The surface this binder covers is a patch of beta strands and adjoining loops on a DUF3876 domain-containing protein from Bacteroidales, where hydrophobic and charged side chains lie close together.

The target sequence, possibly one domain of the protein, is: MGNERMILSPDSLAGGWESLDGSPDFYIFRDSSGDYRLLAYSLDAEYGRGSFSLYRIDGDGEGCHIRIGTKECRFMSEGCPHTLHVMGWGRYMRN

The starting binder is a nanobody: EVQLVESGGGVVQPGGSLRLSCAASGFTVSTSTMYWYRQAAGIERELIASINSNGNTYYVDSVKGRFTISRDNSENTMYLQMNSLRAEDTGLYYCASRPSLFGFLGNRKKYWGQGTLVTVSS

This is the structural model for those sequences.
């Protein structure tokens, strides 16, 4: 049987999130047009330089995701409001 | 210099309890994300618990309800209270940290202690 399905709304995801798996930390917010955005902080390990990437969070009847190139990275519940799984990026803890 | 020193490991019977300590120097525990990992023989280190600067915690399913991560900011020390210990909890326990850097989303570099051995005898 699988995990219970939970549909995450972008509003419930707003705020800061720290990666537990070495992926970029990120912050989710609602912009002035009403779209939800994810601001990711990436450290360039080769040169020790940080950079920011901005993604729009899109929703459908199955939940919400960001798109990075051709890849869809879905947000999935971890069973409590301060944890989160992002496909391709791993586990997160609300900051 | 960032240092993490674990202590409190030892030999305990199944069902027993231990409290591990992780004393930190060179950074402030209360503003950092702190981790406990464990490593059984022949297996890669696994993250078992974490606490961030806001006090939010994460536990792997195998330890939920039995282990409690905490910190004492006045002692700059993190703890792992381990109850209802089982033979499969035997291993080296490491603390780790991503110290805060300028109050940003966190330091990507992770620092490690040397580990403390926990043996749960059958």
């Amino acid at each position: 049987m699988g995990n219970e399905r939970m549909i995450l709304s972008p509003d419930s995801l707003a705020g800061g999130w720290e990666s537990l798996d070495g992926s970029p930390d990120f912050y989710i917010f609602r912009d002035s047009s009403g779209d939800y955005r994810l601001l990711a902080y990436s450290l360039d390990a080769e040169y020790g330089r940080g950079s920011f990437s901005l993604y729009r969070i899109d929703g459908d009847g199955e939940g919400c995701h960001i798109r990075i190139g051709t890849k869809e990275c879905r947000f999935m519940s971890e069973g409590c409001p301060h944890t989160l799984h992002v496909m391709g990026w791993g586990r997160y803890m609300r900051n | 210099e960032v240092q993490l020193v674990e202590s409190g490991g030892g030999v305990v019977q199944p069902g027993g309890s231990l409290r591990l300590s992780c004393a930190a120097s060179g950074f402030t525990v209360s503003t950092s994300t702190m981790y406990w990992y464990r490593q059984a023989a022949g297996i890669e280190r696994e993250l078992i618990a974490s606490i961030n600067s806001n006090g939010n915690t994460y536990y792997v399913d195998s330890v939920k309800g039995r282990f409690t991560i905490s910190r004492d900011n006045s002692e700059n020390t993190m703890y792992l209270q381990m109850n209802s210990l089982r033979a499969e909890d035997t291993g080296l326990y490491y603390c780790a940290s991503r110290p805060s850097l300028f109050g940003f989303l966190g330091n990507r570099k992770k620092y490690w202690g040397q580990g403390t051995l926990v043996t749960v005898s059958s």

All structures and binding outcomes here are computed predictions, not measurements. Residues are numbered sequentially along each chain, not by an antibody scheme. Mutations are always in the binder, and each variant is compared with its parent, the best design so far.

In p.Ser50Phe/p.Leu105Tyr, aromatic rings replace CDR2 Ser50, which grazes target Leu20 and Met93, and CDR3 Leu105, which grazes target Asp25 and Tyr41. The variant shows greatly reduced predicted binding. No reliable pose emerges, so crowding by the larger side chains is only a guess.

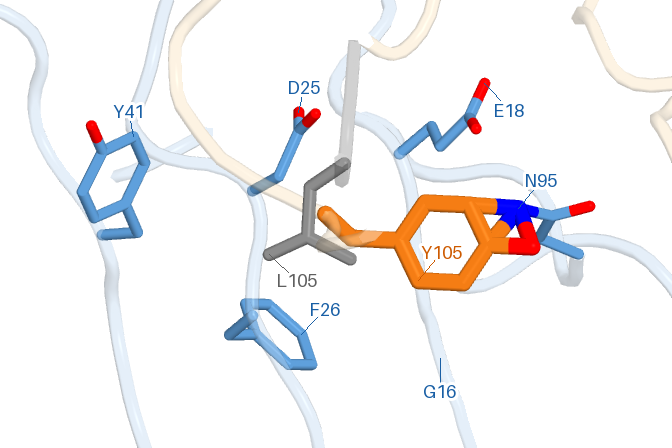
The p.Leu105Tyr site, with the old side chain gray, the new one orange and target residues, including Asp25 and Tyr41, blue. Only one of the repeated predictions is pictured each time, with dashes for its possible hydrogen bonds; some don't hold up in repeat predictions, and the text doesn't count them.

CDR2 Asn52 and Asn56 both rest on target Met93 and hydrogen-bond to the Arg94 backbone, and Asn56 also meets target His82. With p.Asn52Met/p.Asn56Leu introduced, predicted affinity falls sharply. The binder cannot be placed confidently, but neither new side chain can replace an amide's hydrogen bond, a plausible cost.

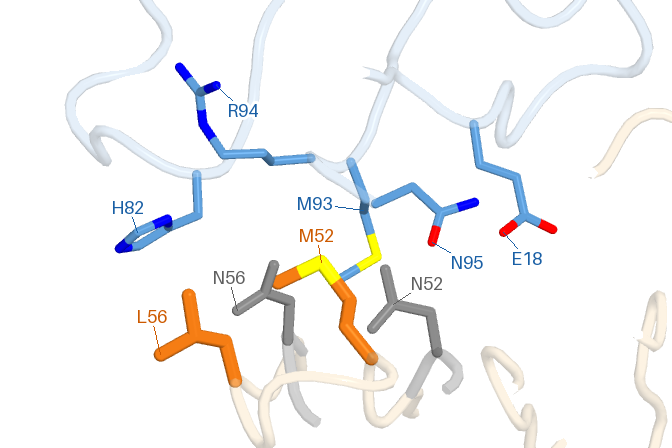
The p.Asn52Met/p.Asn56Leu sites with target His82, Met93 and Arg94.

Consider p.Asn56Ile/p.Tyr58Glu, which changes Asn56 along with CDR2 Tyr58, a residue lying against target Leu20 and Arg91 and hydrogen-bonding to the latter. Modelled binding is much worse, with no dependable pose. Glutamate could in principle pair with arginine, but it lacks the ring that covers the leucine.

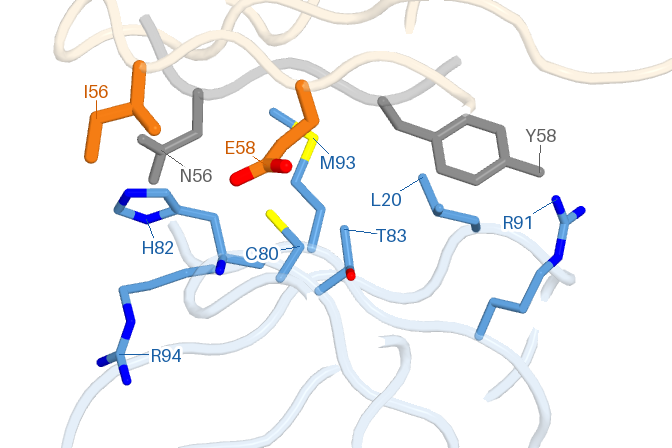
The p.Asn56Ile/p.Tyr58Glu sites with target Leu20, His82, Arg91 and Met93.

In p.Thr57Ser/p.Arg98Lys, the mutations fall on CDR2 Thr57, whose backbone hydrogen-bonds to target His82, and CDR3 Arg98, which forms a salt bridge with target Asp25. The variant shows reduced predicted binding, and its pose is uncertain. Lysine keeps the charge, so arginine's reach or threonine's branching may matter.

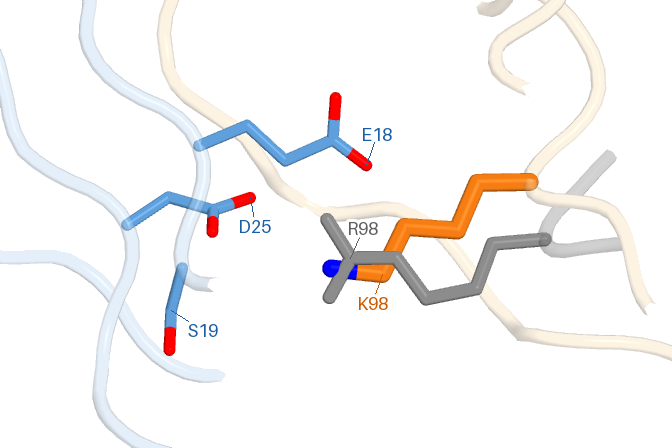
The p.Arg98Lys site with target Glu18, Ser19 and Asp25.

With p.Asn52His/p.Tyr58Glu replacing the binder's hydrogen-bond partners for target Arg94 and Arg91, computed affinity drops steeply. No trustworthy pose is available. Both variants carrying Glu58 fare badly, hinting that the tyrosine matters, though neither isolates it.

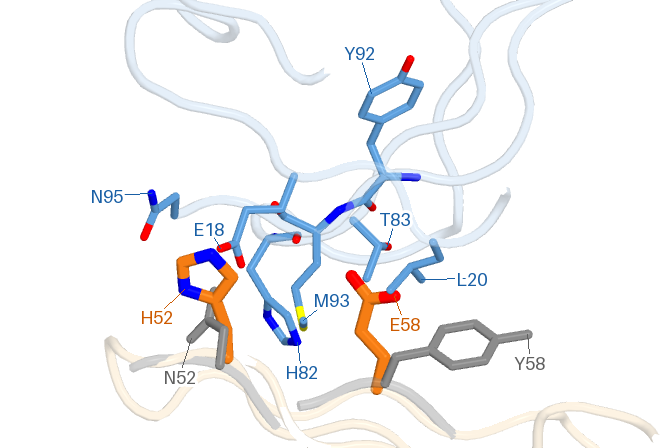
The p.Asn52His/p.Tyr58Glu variant laid onto the parent's pose, with target Leu20, His82 and Met93.

Consider p.Leu105Asn/p.Arg108Leu, which alters the lightly engaged Leu105 and also CDR3 Arg108, a residue that salt-bridges to target Asp25 and leans on Leu43. Predicted binding is about the same. Binder Leu108 retains the Leu43 contact, Asn105 grazes target Asp25, and binder Phe104 now meets target Tyr41. That packing may offset the lost salt bridge. The parent stays.

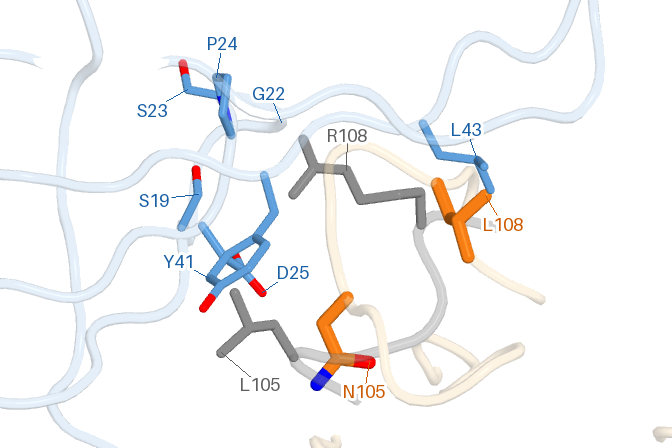
The p.Leu105Asn/p.Arg108Leu sites with target Asp25, Tyr41 and Leu43.

The p.Val29Ile/p.Thr57Ile variant changes CDR1 Val29, which has no lasting target contact, and Thr57, the partner of target His82. It shows essentially unchanged predicted binding and is not kept. Ile29 makes no steady contact either, while Ile57 preserves the hydrogen bond, presumably because that bond uses the binder's backbone.

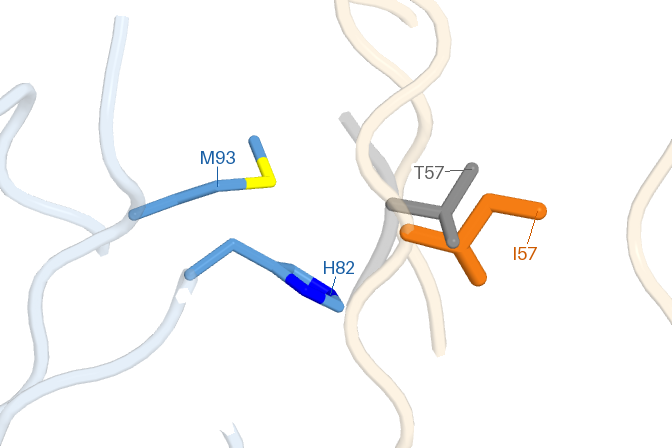
The p.Thr57Ile site with target His82 and Met93.

With p.Thr57Pro/p.Tyr58Trp introduced into the stretch that touches target His82, Leu20 and Arg91, predicted affinity falls. The pose is unresolved. Proline may distort the backbone, or tryptophan may fit poorly where tyrosine sat.

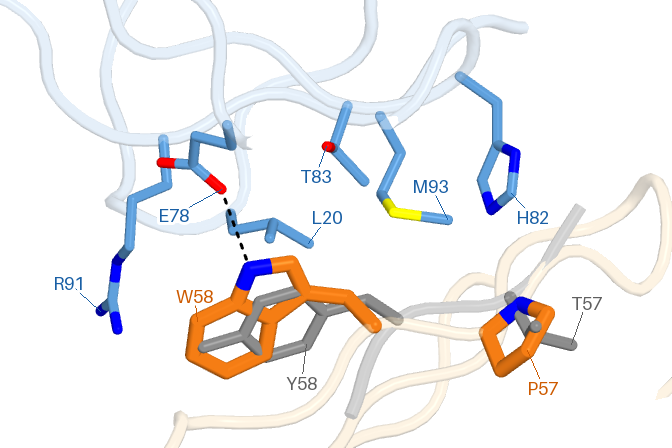
The p.Thr57Pro/p.Tyr58Trp sites with target Leu20, His82 and Arg91.

Consider p.Ser32Tyr/p.Gly103Ala, which changes a CDR1 and a CDR3 residue, neither in steady contact with the target. Predicted binding improves, and this variant becomes the parent. The pose shifts, yet neither new residue engages the target, so their contacts do not explain the gain. Alanine might restrict a loop that glycine leaves flexible.

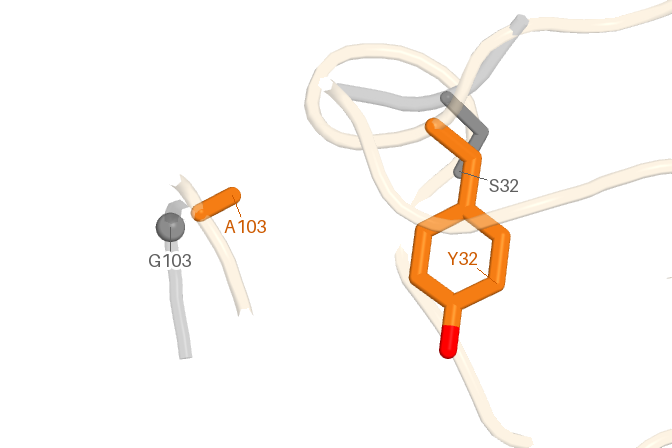
The p.Ser32Tyr/p.Gly103Ala sites, with no target residue near enough to draw.

In this parent, binder Tyr32 is off the interface and Thr57 only brushes target Met93. The p.Tyr32Asn/p.Thr57Ile variant shows little change in predicted binding and is set aside. Ile57 makes a backbone hydrogen bond to target His82 without evident net benefit. Tyrosine at binder position 32 seems dispensable, at least alongside Ile57.

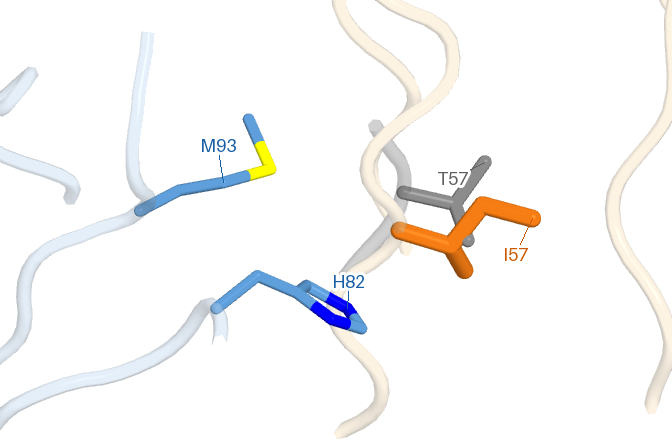
The p.Thr57Ile site beside target His82 and Met93.

CDR1 Tyr35 skims target Leu20, while CDR2 Asn54 lies against target Asn95 and hydrogen-bonds to its backbone and side chain. With p.Tyr35Ile/p.Asn54Ser introduced, predicted affinity rises greatly, and both mutations are carried forward. Ile35 has no steady contact, and Ser54 hardly reaches Asn95. Binder Arg98 gains packing against target Glu18, while Tyr58 loses its packing against target Arg91. These contacts do not readily explain the gain, though smaller side chains may let the binder settle better.

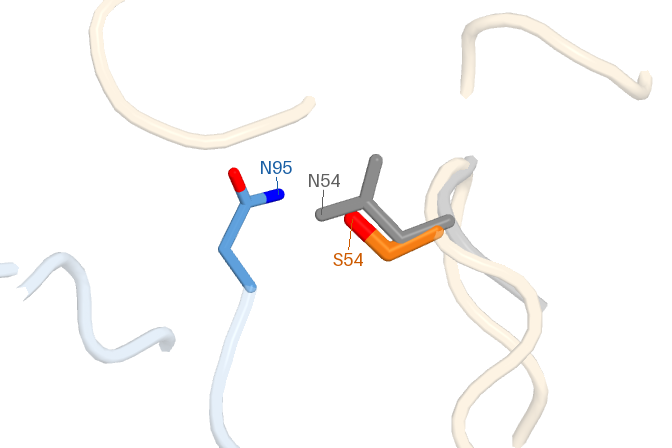
The p.Asn54Ser site with target Asn95.

Consider p.Ile35Asn/p.Phe104Asp, which puts polar groups at CDR1 and CDR3 positions that lack stable target contacts. Modelled binding improves, making this the parent. Neither new residue engages the target, but binder Asn56 gains packing against target Met93, and Tyr58 against target Arg91. The benefit is probably indirect and cannot be assigned to either mutation alone.

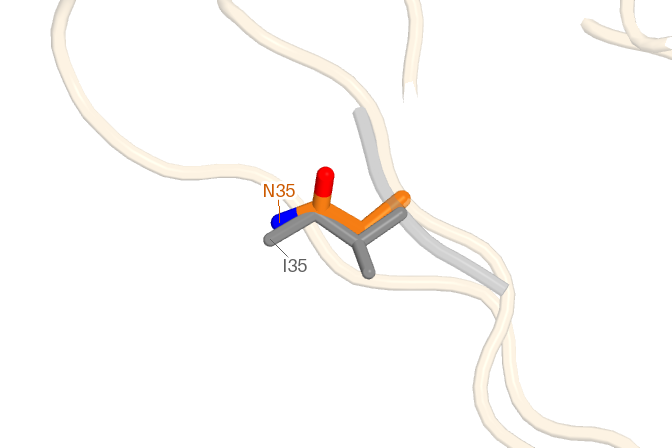
The p.Ile35Asn site, with no target residue near enough to draw.

The p.Arg98Gln/p.Leu101Ile variant alters CDR3. Arg98 touches target Glu18, bonds to the Ser19 backbone and pairs with Asp25. Binder Leu101 nestles among target Gly16, Glu18, Asp25 and Asn95, its backbone bonding to Glu18. The variant shows much weaker predicted binding. Gln98 keeps only the Ser19 bond, Ile101 moves to target Asp25 and Tyr41, and binder Phe102 leaves target Phe26, Tyr41 and Phe52 for Gly16 and Trp17. Lost charge, altered branching or both seem to rearrange the loop.

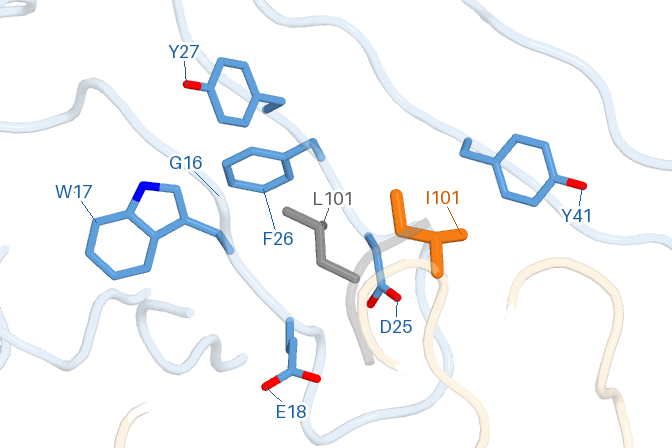
The p.Leu101Ile site with target Gly16, Glu18, Asp25 and Tyr41.

CDR3 Ser100 grazes target Glu18, while Arg108 pairs with target Asp25 and lies against Tyr41 and Leu43. With p.Ser100His/p.Arg108Asn introduced, computed affinity falls sharply. His100 still only grazes Glu18, Asn108 keeps just Leu43, and binder Arg98 and Leu101 lose their hydrogen bonds to target Ser19 and Glu18. Since the earlier Leu108 variant tolerates losing the salt bridge, this wider disturbance may be the greater cost.

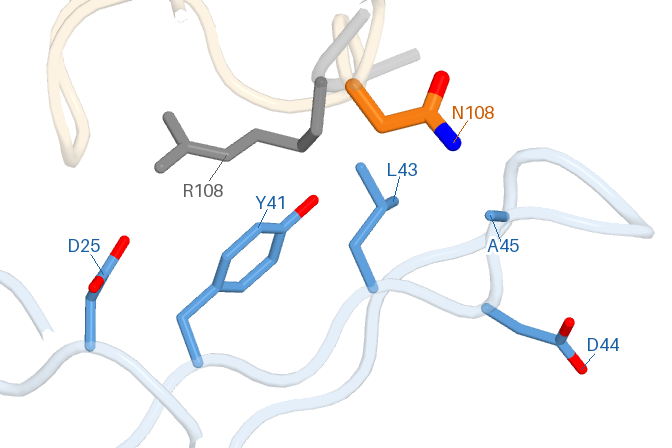
The p.Arg108Asn site with target Asp25, Tyr41 and Leu43.

Consider p.Asn52Ser/p.Leu105Phe, which shortens a side chain bonded to the target's Arg94 backbone and enlarges one now resting on target Tyr41 and Phe52. Predicted binding worsens. Ser52 touches target Met93 and Asn95 but loses the hydrogen bond, and Phe105 has no steady contact. New bonds from binder Ser54 and Asn56 to the target's Asn95 backbone apparently fail to compensate.

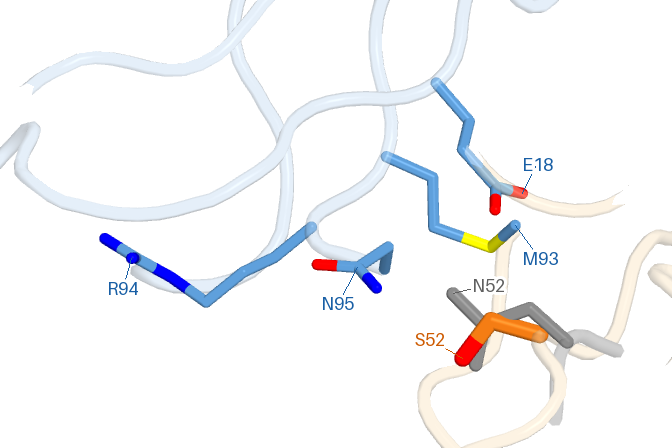
The p.Asn52Ser site with target Met93, Arg94 and Asn95.

The p.Asn52Arg/p.Ser54His variant enlarges Asn52, which contacts target Met93 and Arg94, and Ser54, which brushes target Asn95. It shows greatly reduced predicted binding. Arg52 keeps the old contacts and both new residues meet Asn95, but binder Asn56 loses its packing against target His82 and Met93, and framework Leu47 trades target Leu20 for Met93. The added bulk probably displaces its neighbours.

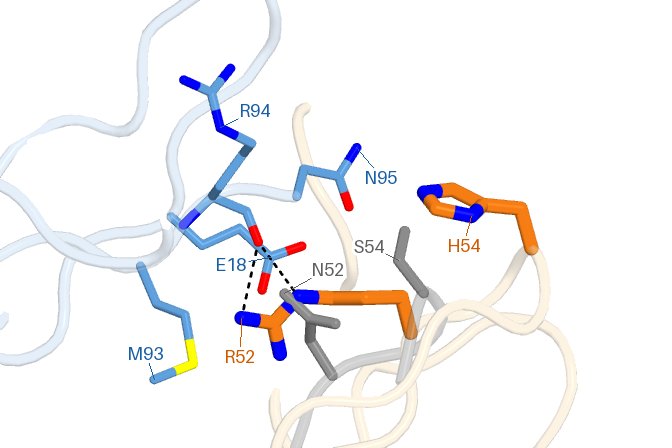
The p.Asn52Arg/p.Ser54His sites with target Met93, Arg94 and Asn95.

Binder Asn56 contacts target His82, Met93 and Arg94, while CDR3 Phe102 sits among target Asp25, Phe26, Tyr27, Leu39, Tyr41 and Phe52. With p.Asn56Leu/p.Phe102Ala introduced, predicted affinity drops steeply. Leu56 touches His82 and Arg94 without the hydrogen bond, and Ala102 merely skims target Asn95. Binder Ser50 and Leu105 also lose packing against target Met93 and Phe52, respectively. Vacating the aromatic patch is likely costly, although the lost amide may contribute.

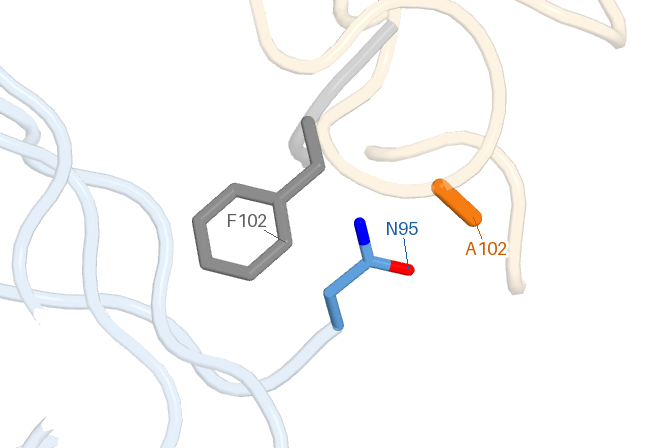
The p.Phe102Ala site with target Asn95, the parent laid onto the variant's pose.

The best design overall carries p.Ser32Tyr/p.Tyr35Asn/p.Asn54Ser/p.Gly103Ala/p.Phe104Asp. It is predicted to bind far better than the start, with a confidently modelled interface.

Its sequence is: EVQLVESGGGVVQPGGSLRLSCAASGFTVSTYTMNWYRQAAGIERELIASINSSGNTYYVDSVKGRFTISRDNSENTMYLQMNSLRAEDTGLYYCASRPSLFADLGNRKKYWGQGTLVTVSS

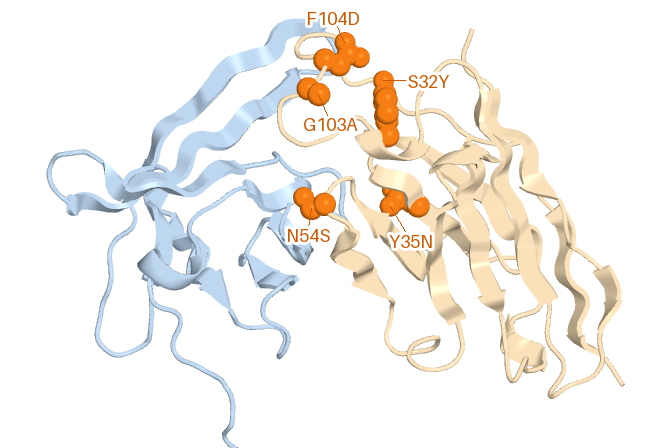
The whole final complex, with the target pale blue, the binder pale orange and side chains that differ from the start as orange spheres.

The predictions favor a binder that grips two neighbouring regions. In CDR3, they favor aromatic Phe102 on the patch around target Phe26, Tyr27, Tyr41 and Phe52, flanked by leucines at binder positions 101 and 105. Arginines at 98 and 108 pair with target Asp25, with more consistent support for Arg98. In CDR2, they favor compact amides at 52 and 56, which cover target Met93 and bond to the Arg94 backbone, and tyrosine at 58 against target Leu20 and Arg91. Binder Thr33 adds a hydrogen bond to target Glu18, and Leu47 rests on target Leu20, though neither is varied.

The predicted gains come from paired mutations at the margins, leaving small or polar residues at binder positions 35, 54, 103 and 104. The changes to avoid, all judged from pairs, are bulky or purely hydrophobic replacements for Asn52 and Asn56, glutamate at 58, aromatic rings at 105, and loss of the Arg98 charge or the Phe102 ring.